The most distinctive residue of this site is a tyrosine near the C-terminal end of the target, set in a loop and offering a broad aromatic face to a binder. The target is fumarate hydratase from an archaeon, an enzyme that interconverts fumarate and malate; the sequence shown may be only one of its domains.

Target sequence: MAVRLRTPLGEEDILTLRAGDVVHLSGTVYTARDSAHRKILELAGKGELPLDLEGAVIYHCGPVVRKGCGGYEVVSAGPTTSARMNRYLEGILPLGVRGIIGKGGMNPAPFKGRAVYFAFTGGAGSLAAKSIKKVREVLWLDELGTPEAVWVLEVEDFPLLVAIDANGSSLYGR

That tyrosine is Tyr172. Close to it lie the target's Ala119, Leu161 and Leu171, which make a greasy patch. Around this patch the surface turns polar, with Asp21 and His24 on one side and Lys103 and Thr81 on another. A binder therefore had to satisfy both characters at once.

The starting design was a minibinder of 76 residues that met the target with its first and third helices.

Starting design: GEEEEEEEERNREYRELMRELVREVERLSEEMGAEEAFEEFKRRLEEAELIEDVRKALLLGMVKDMVLEERIERAQ

Modelled complex:
Amino acid sequence: MAVRLRTPLGEEDILTLRAGDVVHLSGTVYTARDSAHRKILELAGKGELPLDLEGAVIYHCGPVVRKGCGGYEVVSAGPTTSARMNRYLEGILPLGVRGIIGKGGMNPAPFKGRAVYFAFTGGAGSLAAKSIKKVREVLWLDELGTPEAVWVLEVEDFPLLVAIDANGSSLYGR
Amino acid sequence: GEEEEEEEERNREYRELMRELVREVERLSEEMGAEEAFEEFKRRLEEAELIEDVRKALLLGMVKDMVLEERIERAQ
Repeated sequence: MAVRLRTPLGEEDILTLRAGDVVHLSGTVYTARDSAHRKILELAGKGELPLDLEGAVIYHCGPVVRKGCGGYEVVSAGPTTSARMNRYLEGILPLGVRGIIGKGGMNPAPFKGRAVYFAFTGGAGSLAAKSIKKVREVLWLDELGTPEAVWVLEVEDFPLLVAIDANGSSLYGR
Repeated sequence: GEEEEEEEERNREYRELMRELVREVERLSEEMGAEEAFEEFKRRLEEAELIEDVRKALLLGMVKDMVLEERIERAQ
């Protein structure tokens, strides 16, 4: 039976997950790639971050987005390679982030006791788009451009594999 | 109850099997090449009847990204 999770994630949520578990995630998810991470960390350091990231889930993703009559629609949302964001982990996790979605894995040590890494695959961008029900807002779109902006997404039953858990286990063998 | 205890035991078995399969594919990738190791992983995963279809699909994607992405980047 798959675990059902809802954001914001609490400490109890992430401590009970084990590498190999499949979850169905619902709630708010924030996309971020390299530039978004730098922007988040810059503003957090000044006390000016307009986001509350306690219990948040960040999705390493530059989505393909279409502007429609009622706002934005996500056409495709496959993950980007998480290793590029390893350098931001020490700054991001203390902001209260409890989950990270991506592909290829990350350094597992920073996750211990703090957060989980959820694997999703690059070939499943259309499947991810089906789980995305709404674009709530977008931050820094003009400044960072579509793939680097922070897209604030509402997801429902987003299927994810726990690949690095908060107990020190990783499916990546590292 | 008994149903919850049995499901917990199956989950532990699934997790251990998944870890073993991923470790093996990493070792095989170094010996025979990423593409052949991935195909062997797919064969073994299909034979693992204890793993649910959703878990198989997600694990296939994770392993594909893990073993094949580095070679694509190096080819560029």

In its third helix, Leu58 and Met62 covered the greasy patch, while Asp65 and Glu69 faced Lys103. In its first helix, Arg15 formed a salt bridge with the target's Asp21. All structures and binding effects described here were computed; nothing was measured.

## Met62 to Tyr

The mutation Met62 to Tyr was predicted to disfavor complex formation, and by a large margin. In the starting design, Met62 sat in the third helix against the target's Ala119, Leu161, Leu171 and Tyr172. The new tyrosine could not be placed dependably in the model. Its bulkier, more rigid ring may not have been accommodated in this version of the binder. The starting design was kept.

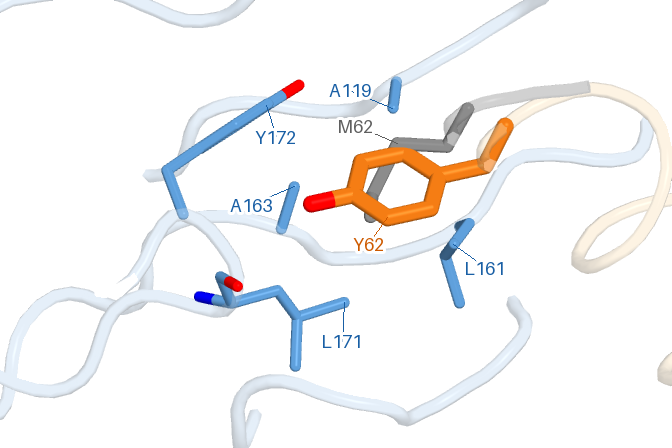
Close-up of Met62 to Tyr, with the old side chain in gray, the new one in orange, and the target's Ala119, Leu161, Ala163, Leu171 and Tyr172 in blue. In every panel, a dashed line is a polar contact in that particular model; the text follows the consensus of the predictions, so the two can differ.

## Arg55 to Leu

Introducing Arg55 to Leu was predicted to lower binding to the target, a plain loss. Arg55, near the start of the third helix, had rested against the target's Val22. Leucine is greasy enough for a valine neighbor, yet its position in the model was uncertain. The loss may reflect the missing polar group, since leucine cannot hydrogen-bond through its side chain. Arg55 stayed.

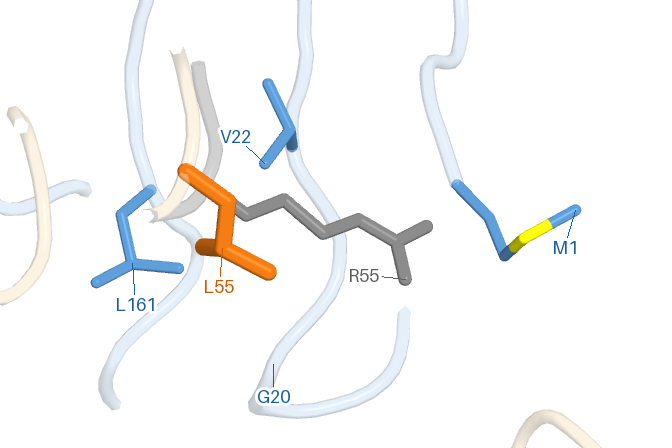
Close-up of Arg55 to Leu, with the target's Met1, Gly20, Val22 and Leu161.

## Glu69 to Asn

Swapped into the best design so far, Glu69 to Asn was predicted to leave binding about the same. Glu69, in the third helix, had made a hydrogen bond to the target's Thr81 and a salt bridge with Lys103. The shorter, uncharged asparagine held no lasting contact with the target. Losing so much at so little predicted cost suggests that these polar contacts contributed little here. The mutation was not carried forward.

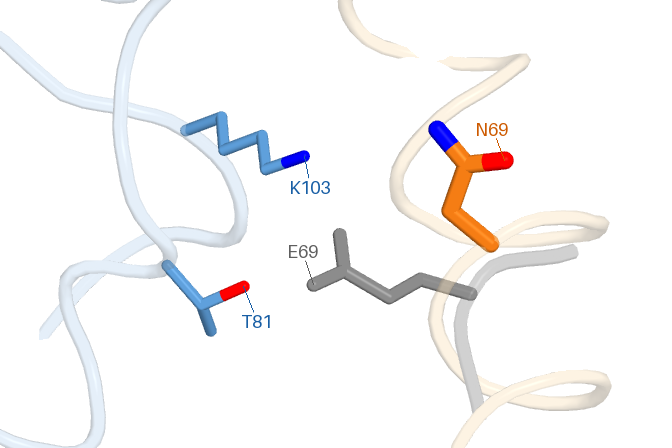
Close-up of Glu69 to Asn, with the target's Thr81 and Lys103.

## Met18 to Tyr

Consider Met18 to Tyr. Relative to the best design so far, the predicted affinity was plainly lowered. Met18 lay in the first helix and touched the target's Gly20, a residue with no side chain. The tyrosine had no dependable position in the model. A large ring may have been harder to fit there than flexible methionine. Met18 was retained.

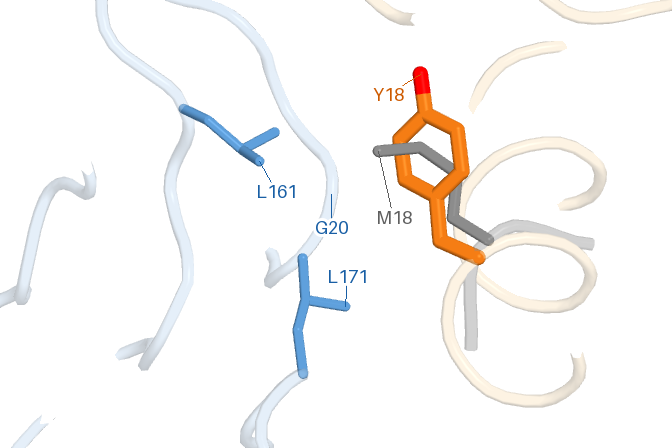
Close-up of Met18 to Tyr, with the target's Gly20, Leu161 and Leu171.

## Val22 to Thr

The Val22 to Thr mutant was predicted to bind the target less tightly than the best design so far, again a plain loss. The binder's Val22, in the first helix, made only marginal contact with the target's Leu171. Threonine is similar in size but carries a hydroxyl group, and its placement was unclear. A polar group beside a leucine is a likely, though unproven, reason for the loss. The binder kept its valine.

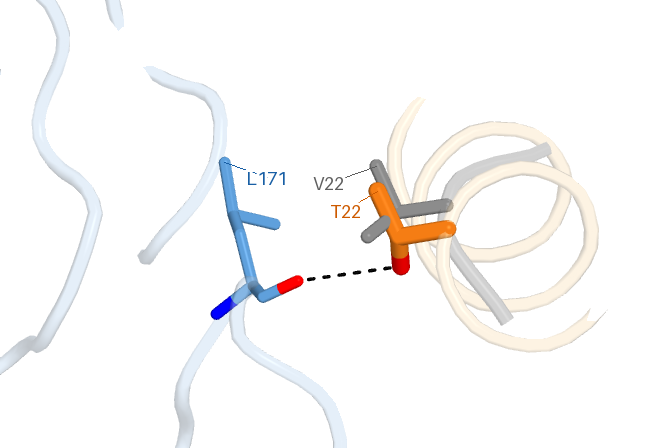
Close-up of Val22 to Thr, with the target's Leu171.

## Asp65 to Gln

The Asp65 to Gln mutant was predicted to engage the target about as strongly as the best design so far did. Asp65, in the third helix, had packed against the target's Lys103 and Thr121, with hydrogen bonds to Thr121 and to the backbone of Gly122. Glutamine kept the packing but exchanged those bonds for one to the backbone of Gly104. The new polar contact may have made up for the old ones. Asp65 remained in place.

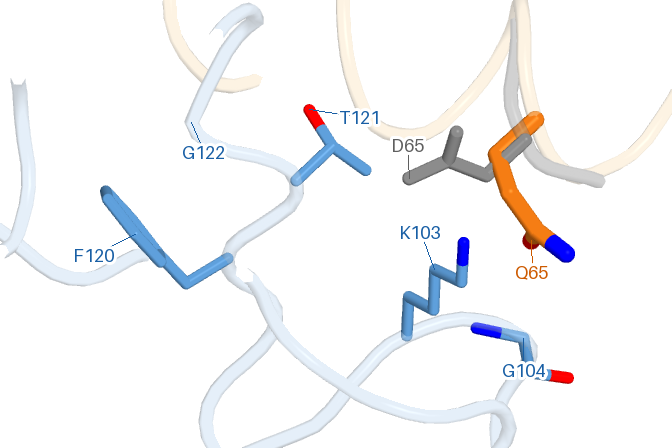
Close-up of Asp65 to Gln, with the target's Lys103, Gly104, Phe120, Thr121 and Gly122.

## Tyr14 to Arg

The mutation Tyr14 to Arg was predicted to favor complex formation, with a large gain. Tyr14, in the first helix, had no lasting contact with the target, and Arg14 came only marginally close to the target's Met1. So slight a contact does not explain so large an effect. The mutant became the best design so far, and Arg14 was carried forward.

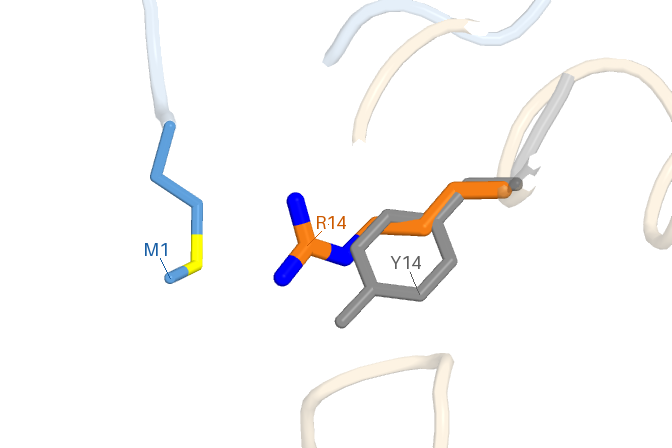
Close-up of Tyr14 to Arg, with the target's Met1.

## Arg14 to Met

Introducing Arg14 to Met was predicted to leave binding to the target essentially intact. The marginal contact between Arg14 and the target's Met1 disappeared, and Met14 made no steady contact of its own. Since an uncharged side chain served about as well, the earlier gain may have owed more to removing the tyrosine than to adding a positive charge. Arg14 was kept.

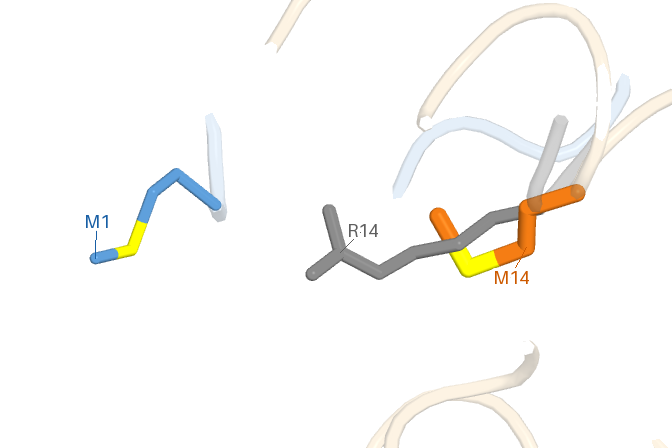
Close-up of Arg14 to Met, with the target's Met1.

## Met62 to Tyr, with Arg14 present

Swapped into the best design so far, Met62 to Tyr was predicted to boost binding to the target, a plain gain. The same mutation had been tried in the starting design, where residue 14 was still tyrosine. Now Tyr62 had a clear position, keeping all of Met62's contacts with the target and adding Ala163. Its aromatic ring probably suited the greasy patch around Tyr172.

Elsewhere, the binder's Val22 gained contact with Tyr172, Glu7 with Met1 and Met66 with Gly104, while Leu59 lost Leu161 and Asp65 lost its hydrogen bond to Gly122. Why the outcome depended on residue 14 is not clear from these contacts. Tyr62 was carried forward alongside Arg14.

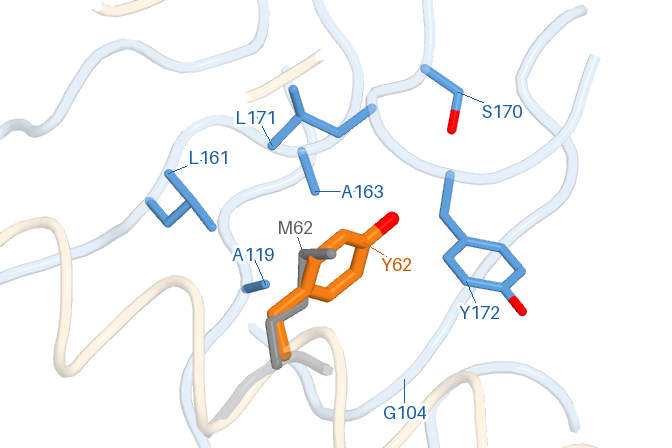
Close-up of Met62 to Tyr in the binder carrying Arg14, with the target's Gly104, Ala119, Leu161, Ala163, Ser170, Leu171 and Tyr172.

## Glu69 to Asp

Consider Glu69 to Asp. Relative to the best design so far, the predicted affinity was neither raised nor lowered to any clear degree. Glu69 now made only slight contact with the target's Lys103, and aspartate did the same. The charge was preserved and the side chain merely shortened, which fits the small effect. Glu69 was retained.

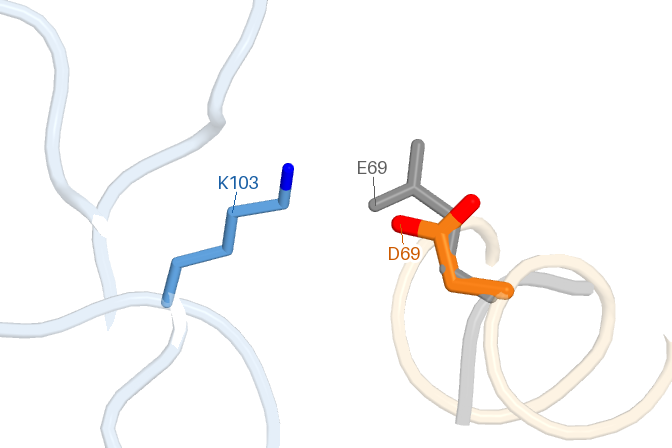
Close-up of Glu69 to Asp, with the target's Lys103.

## Gly61 to Ala

The Gly61 to Ala mutant was predicted to bind the target much less tightly than the best design so far. Gly61, in the third helix, lay just within reach of the target's Thr121. Alanine packed more firmly on that threonine, but Leu58 lost its contact with Phe120 and Met66 lost Gly105. Even one added methyl group may have been too much at this close approach. Gly61 stayed.

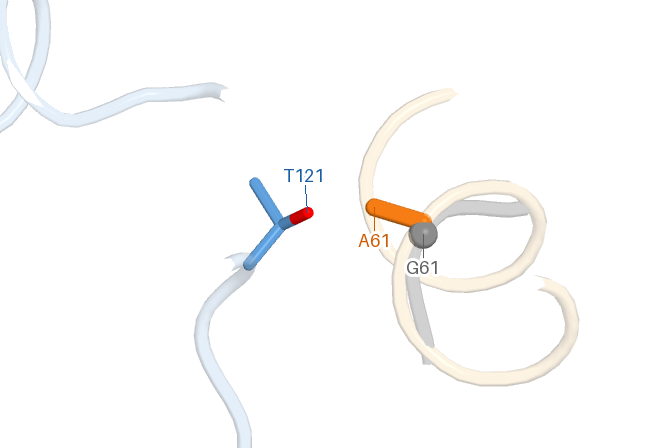
Close-up of Gly61 to Ala, with the target's Thr121.

## Val22 to Ala

The Val22 to Ala mutant was predicted to engage the target far less strongly than the best design so far did. The binder's Val22 by now packed against the target's Tyr172. Alanine, though still nonpolar, had no dependable position in the model. Its smaller side chain probably offered too little surface to the aromatic ring. Valine was kept.

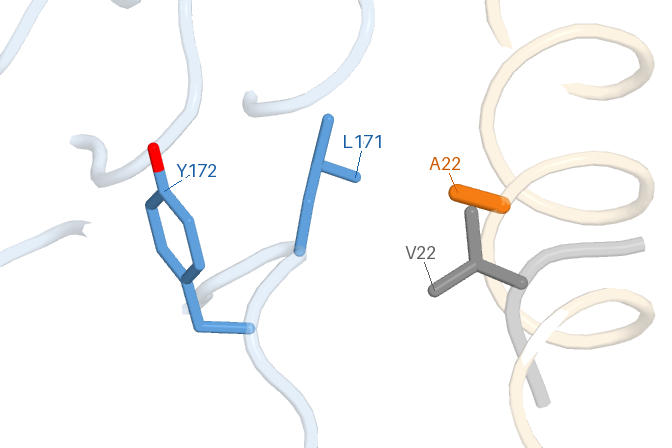
Close-up of Val22 to Ala, with the target's Leu171 and Tyr172.

## Glu73 to Asn

The mutation Glu73 to Asn was predicted to leave complex formation about as it was. Glu73, late in the third helix, had only a fleeting contact with the target's Thr81, and asparagine had no steady one. With so little contact at the outset, there was probably little to lose. Glu73 was retained.

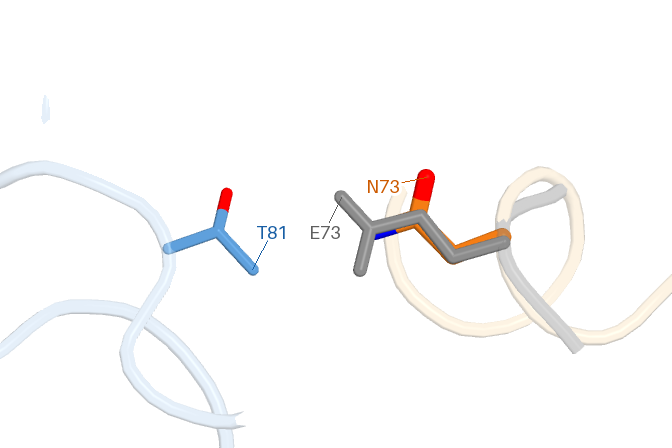
Close-up of Glu73 to Asn, with the target's Thr81.

## Arg55 to His

Introducing Arg55 to His was predicted to raise binding to the target, a plain gain. Arg55 had been packing on the target's Val22 and hydrogen-bonding to the backbone of Gly20. His55 kept the packing and formed a hydrogen bond to the target's His24 instead. Histidine may have suited this mixed spot by combining a flat ring with polar nitrogens.

Other contacts moved as well. Arg19 and the binder's Val22 gained Leu171 and Val54 gained Pro159, while Met18 lost Gly20 and Leu58 lost the target's Val22. The mutant became the best design so far, with His55 carried forward.

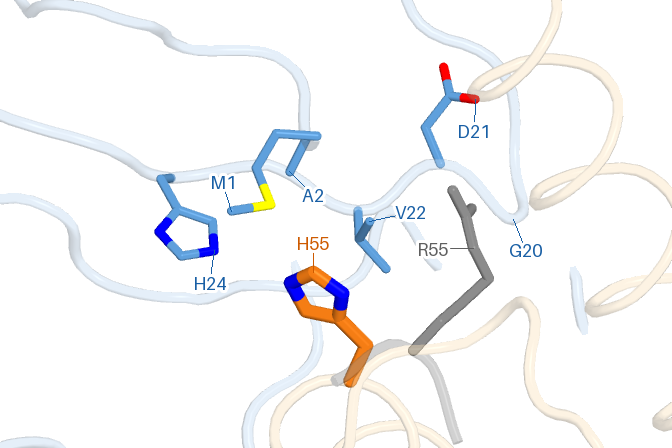
Close-up of Arg55 to His, with the target's Met1, Ala2, Gly20, Asp21, Val22 and His24.

## Gly1 to Asn

Swapped into the best design so far, Gly1 to Asn was predicted not to alter binding to the target appreciably. Residue 1 lay in the loose N-terminal end of the binder, and neither glycine nor asparagine made steady contact with the target. A change so far from the interface would be expected to matter little. Gly1 stayed.

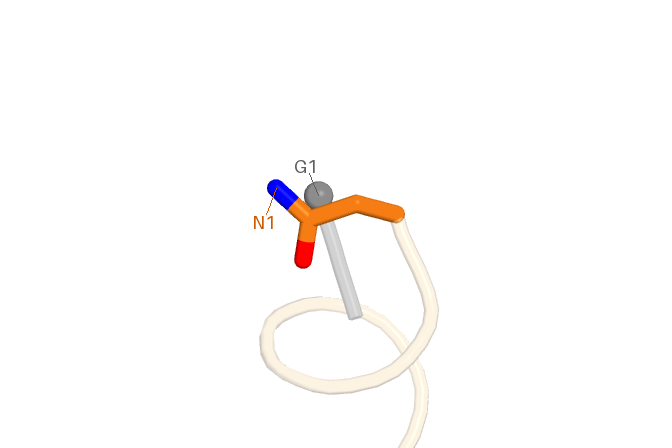
Close-up of Gly1 to Asn, with no target residue close enough to be drawn.

## Glu26 to Tyr

Consider Glu26 to Tyr. Relative to the best design so far, the predicted affinity was plainly lowered. Glu26, in the first helix, had packed on the target's Tyr172 and hydrogen-bonded to the backbone of Gly173. Tyrosine packed on Tyr172, Gly173 and Arg174 but lost that hydrogen bond. Leu58 regained the target's Val22, while His55 lost its bond to His24 and Val54 lost Pro159. The added packing probably did not repay the lost polar contacts. Glu26 was kept.

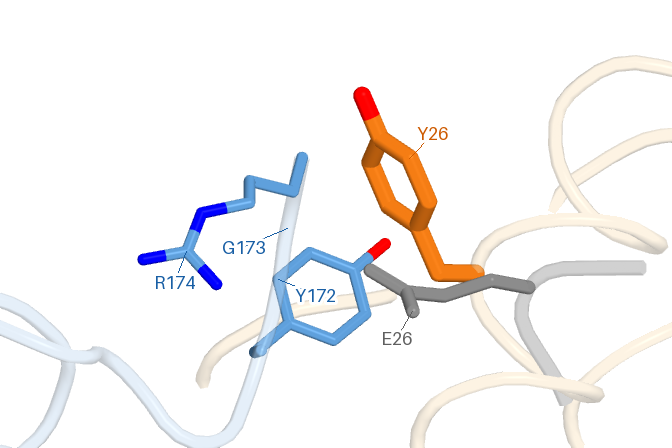
Close-up of Glu26 to Tyr, with the target's Tyr172, Gly173 and Arg174.

## Arg15 to Gln

The Arg15 to Gln mutant was predicted to bind the target much less tightly than the best design so far. Arg15, in the first helix, had packed on the target's Arg18 and Gly20 and formed the salt bridge with Asp21. Glutamine, having no charge, could not replace that bridge; it packed on the target's Val22 and hydrogen-bonded to its backbone instead. The whole binder shifted, and Arg19 lost its contact with Leu171. Losing the charge pair is the likeliest reason for the drop. Arg15 was retained.

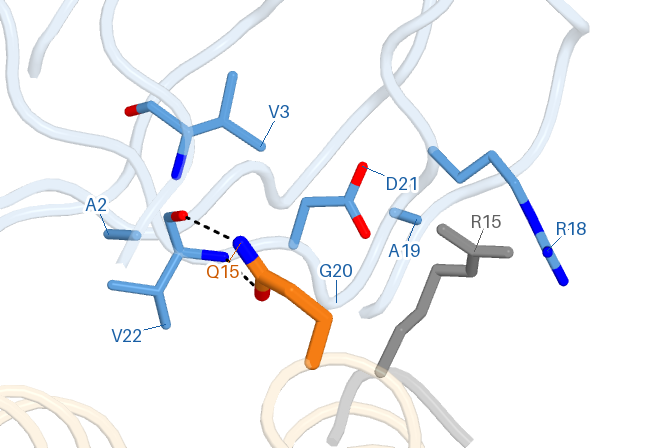
Close-up of Arg15 to Gln, with the target's Ala2, Val3, Arg18, Ala19, Gly20, Asp21 and Val22.

## The best design overall

The best design overall carried Arg14, His55 and Tyr62, and its predicted binding was far better than that of the starting design.

Final design: GEEEEEEEERNRERRELMRELVREVERLSEEMGAEEAFEEFKRRLEEAELIEDVHKALLLGYVKDMVLEERIERAQ

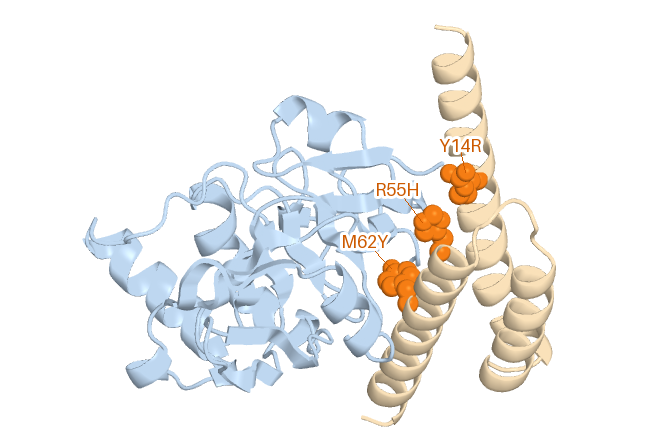
The whole final complex, with the target in pale blue, the binder in pale orange, and the side chains that differ from the starting design as orange spheres.

## What this target wants from a binder

The predictions favored a binder whose third helix covers the greasy patch and whose first helix supplies both charge and a snug nonpolar contact. At position 62, an aromatic side chain suited Ala119, Leu161, Leu171 and Tyr172, but only once Tyr14 was gone. At position 22, valine was favored over both a polar and a smaller replacement. Position 61 favored glycine, and adding even a methyl group there is best avoided.

Among the polar positions, 15 favored arginine, probably for its salt bridge with Asp21, and 26 favored glutamate over tyrosine. Position 55 favored histidine over arginine, and arginine over leucine, so a side chain able to hydrogen-bond seems wise there. Position 18 favored methionine over tyrosine.

Position 14 favored arginine or methionine over tyrosine, for reasons the contacts leave open. Positions 65, 69 and 73 tolerated the changes tried, despite the nearby Lys103 and Thr81, so they offer room for other needs. The general lesson is to match the greasy patch with well-fitted nonpolar or aromatic groups, keep the charge facing Asp21, and not assume that more contact means better predicted binding.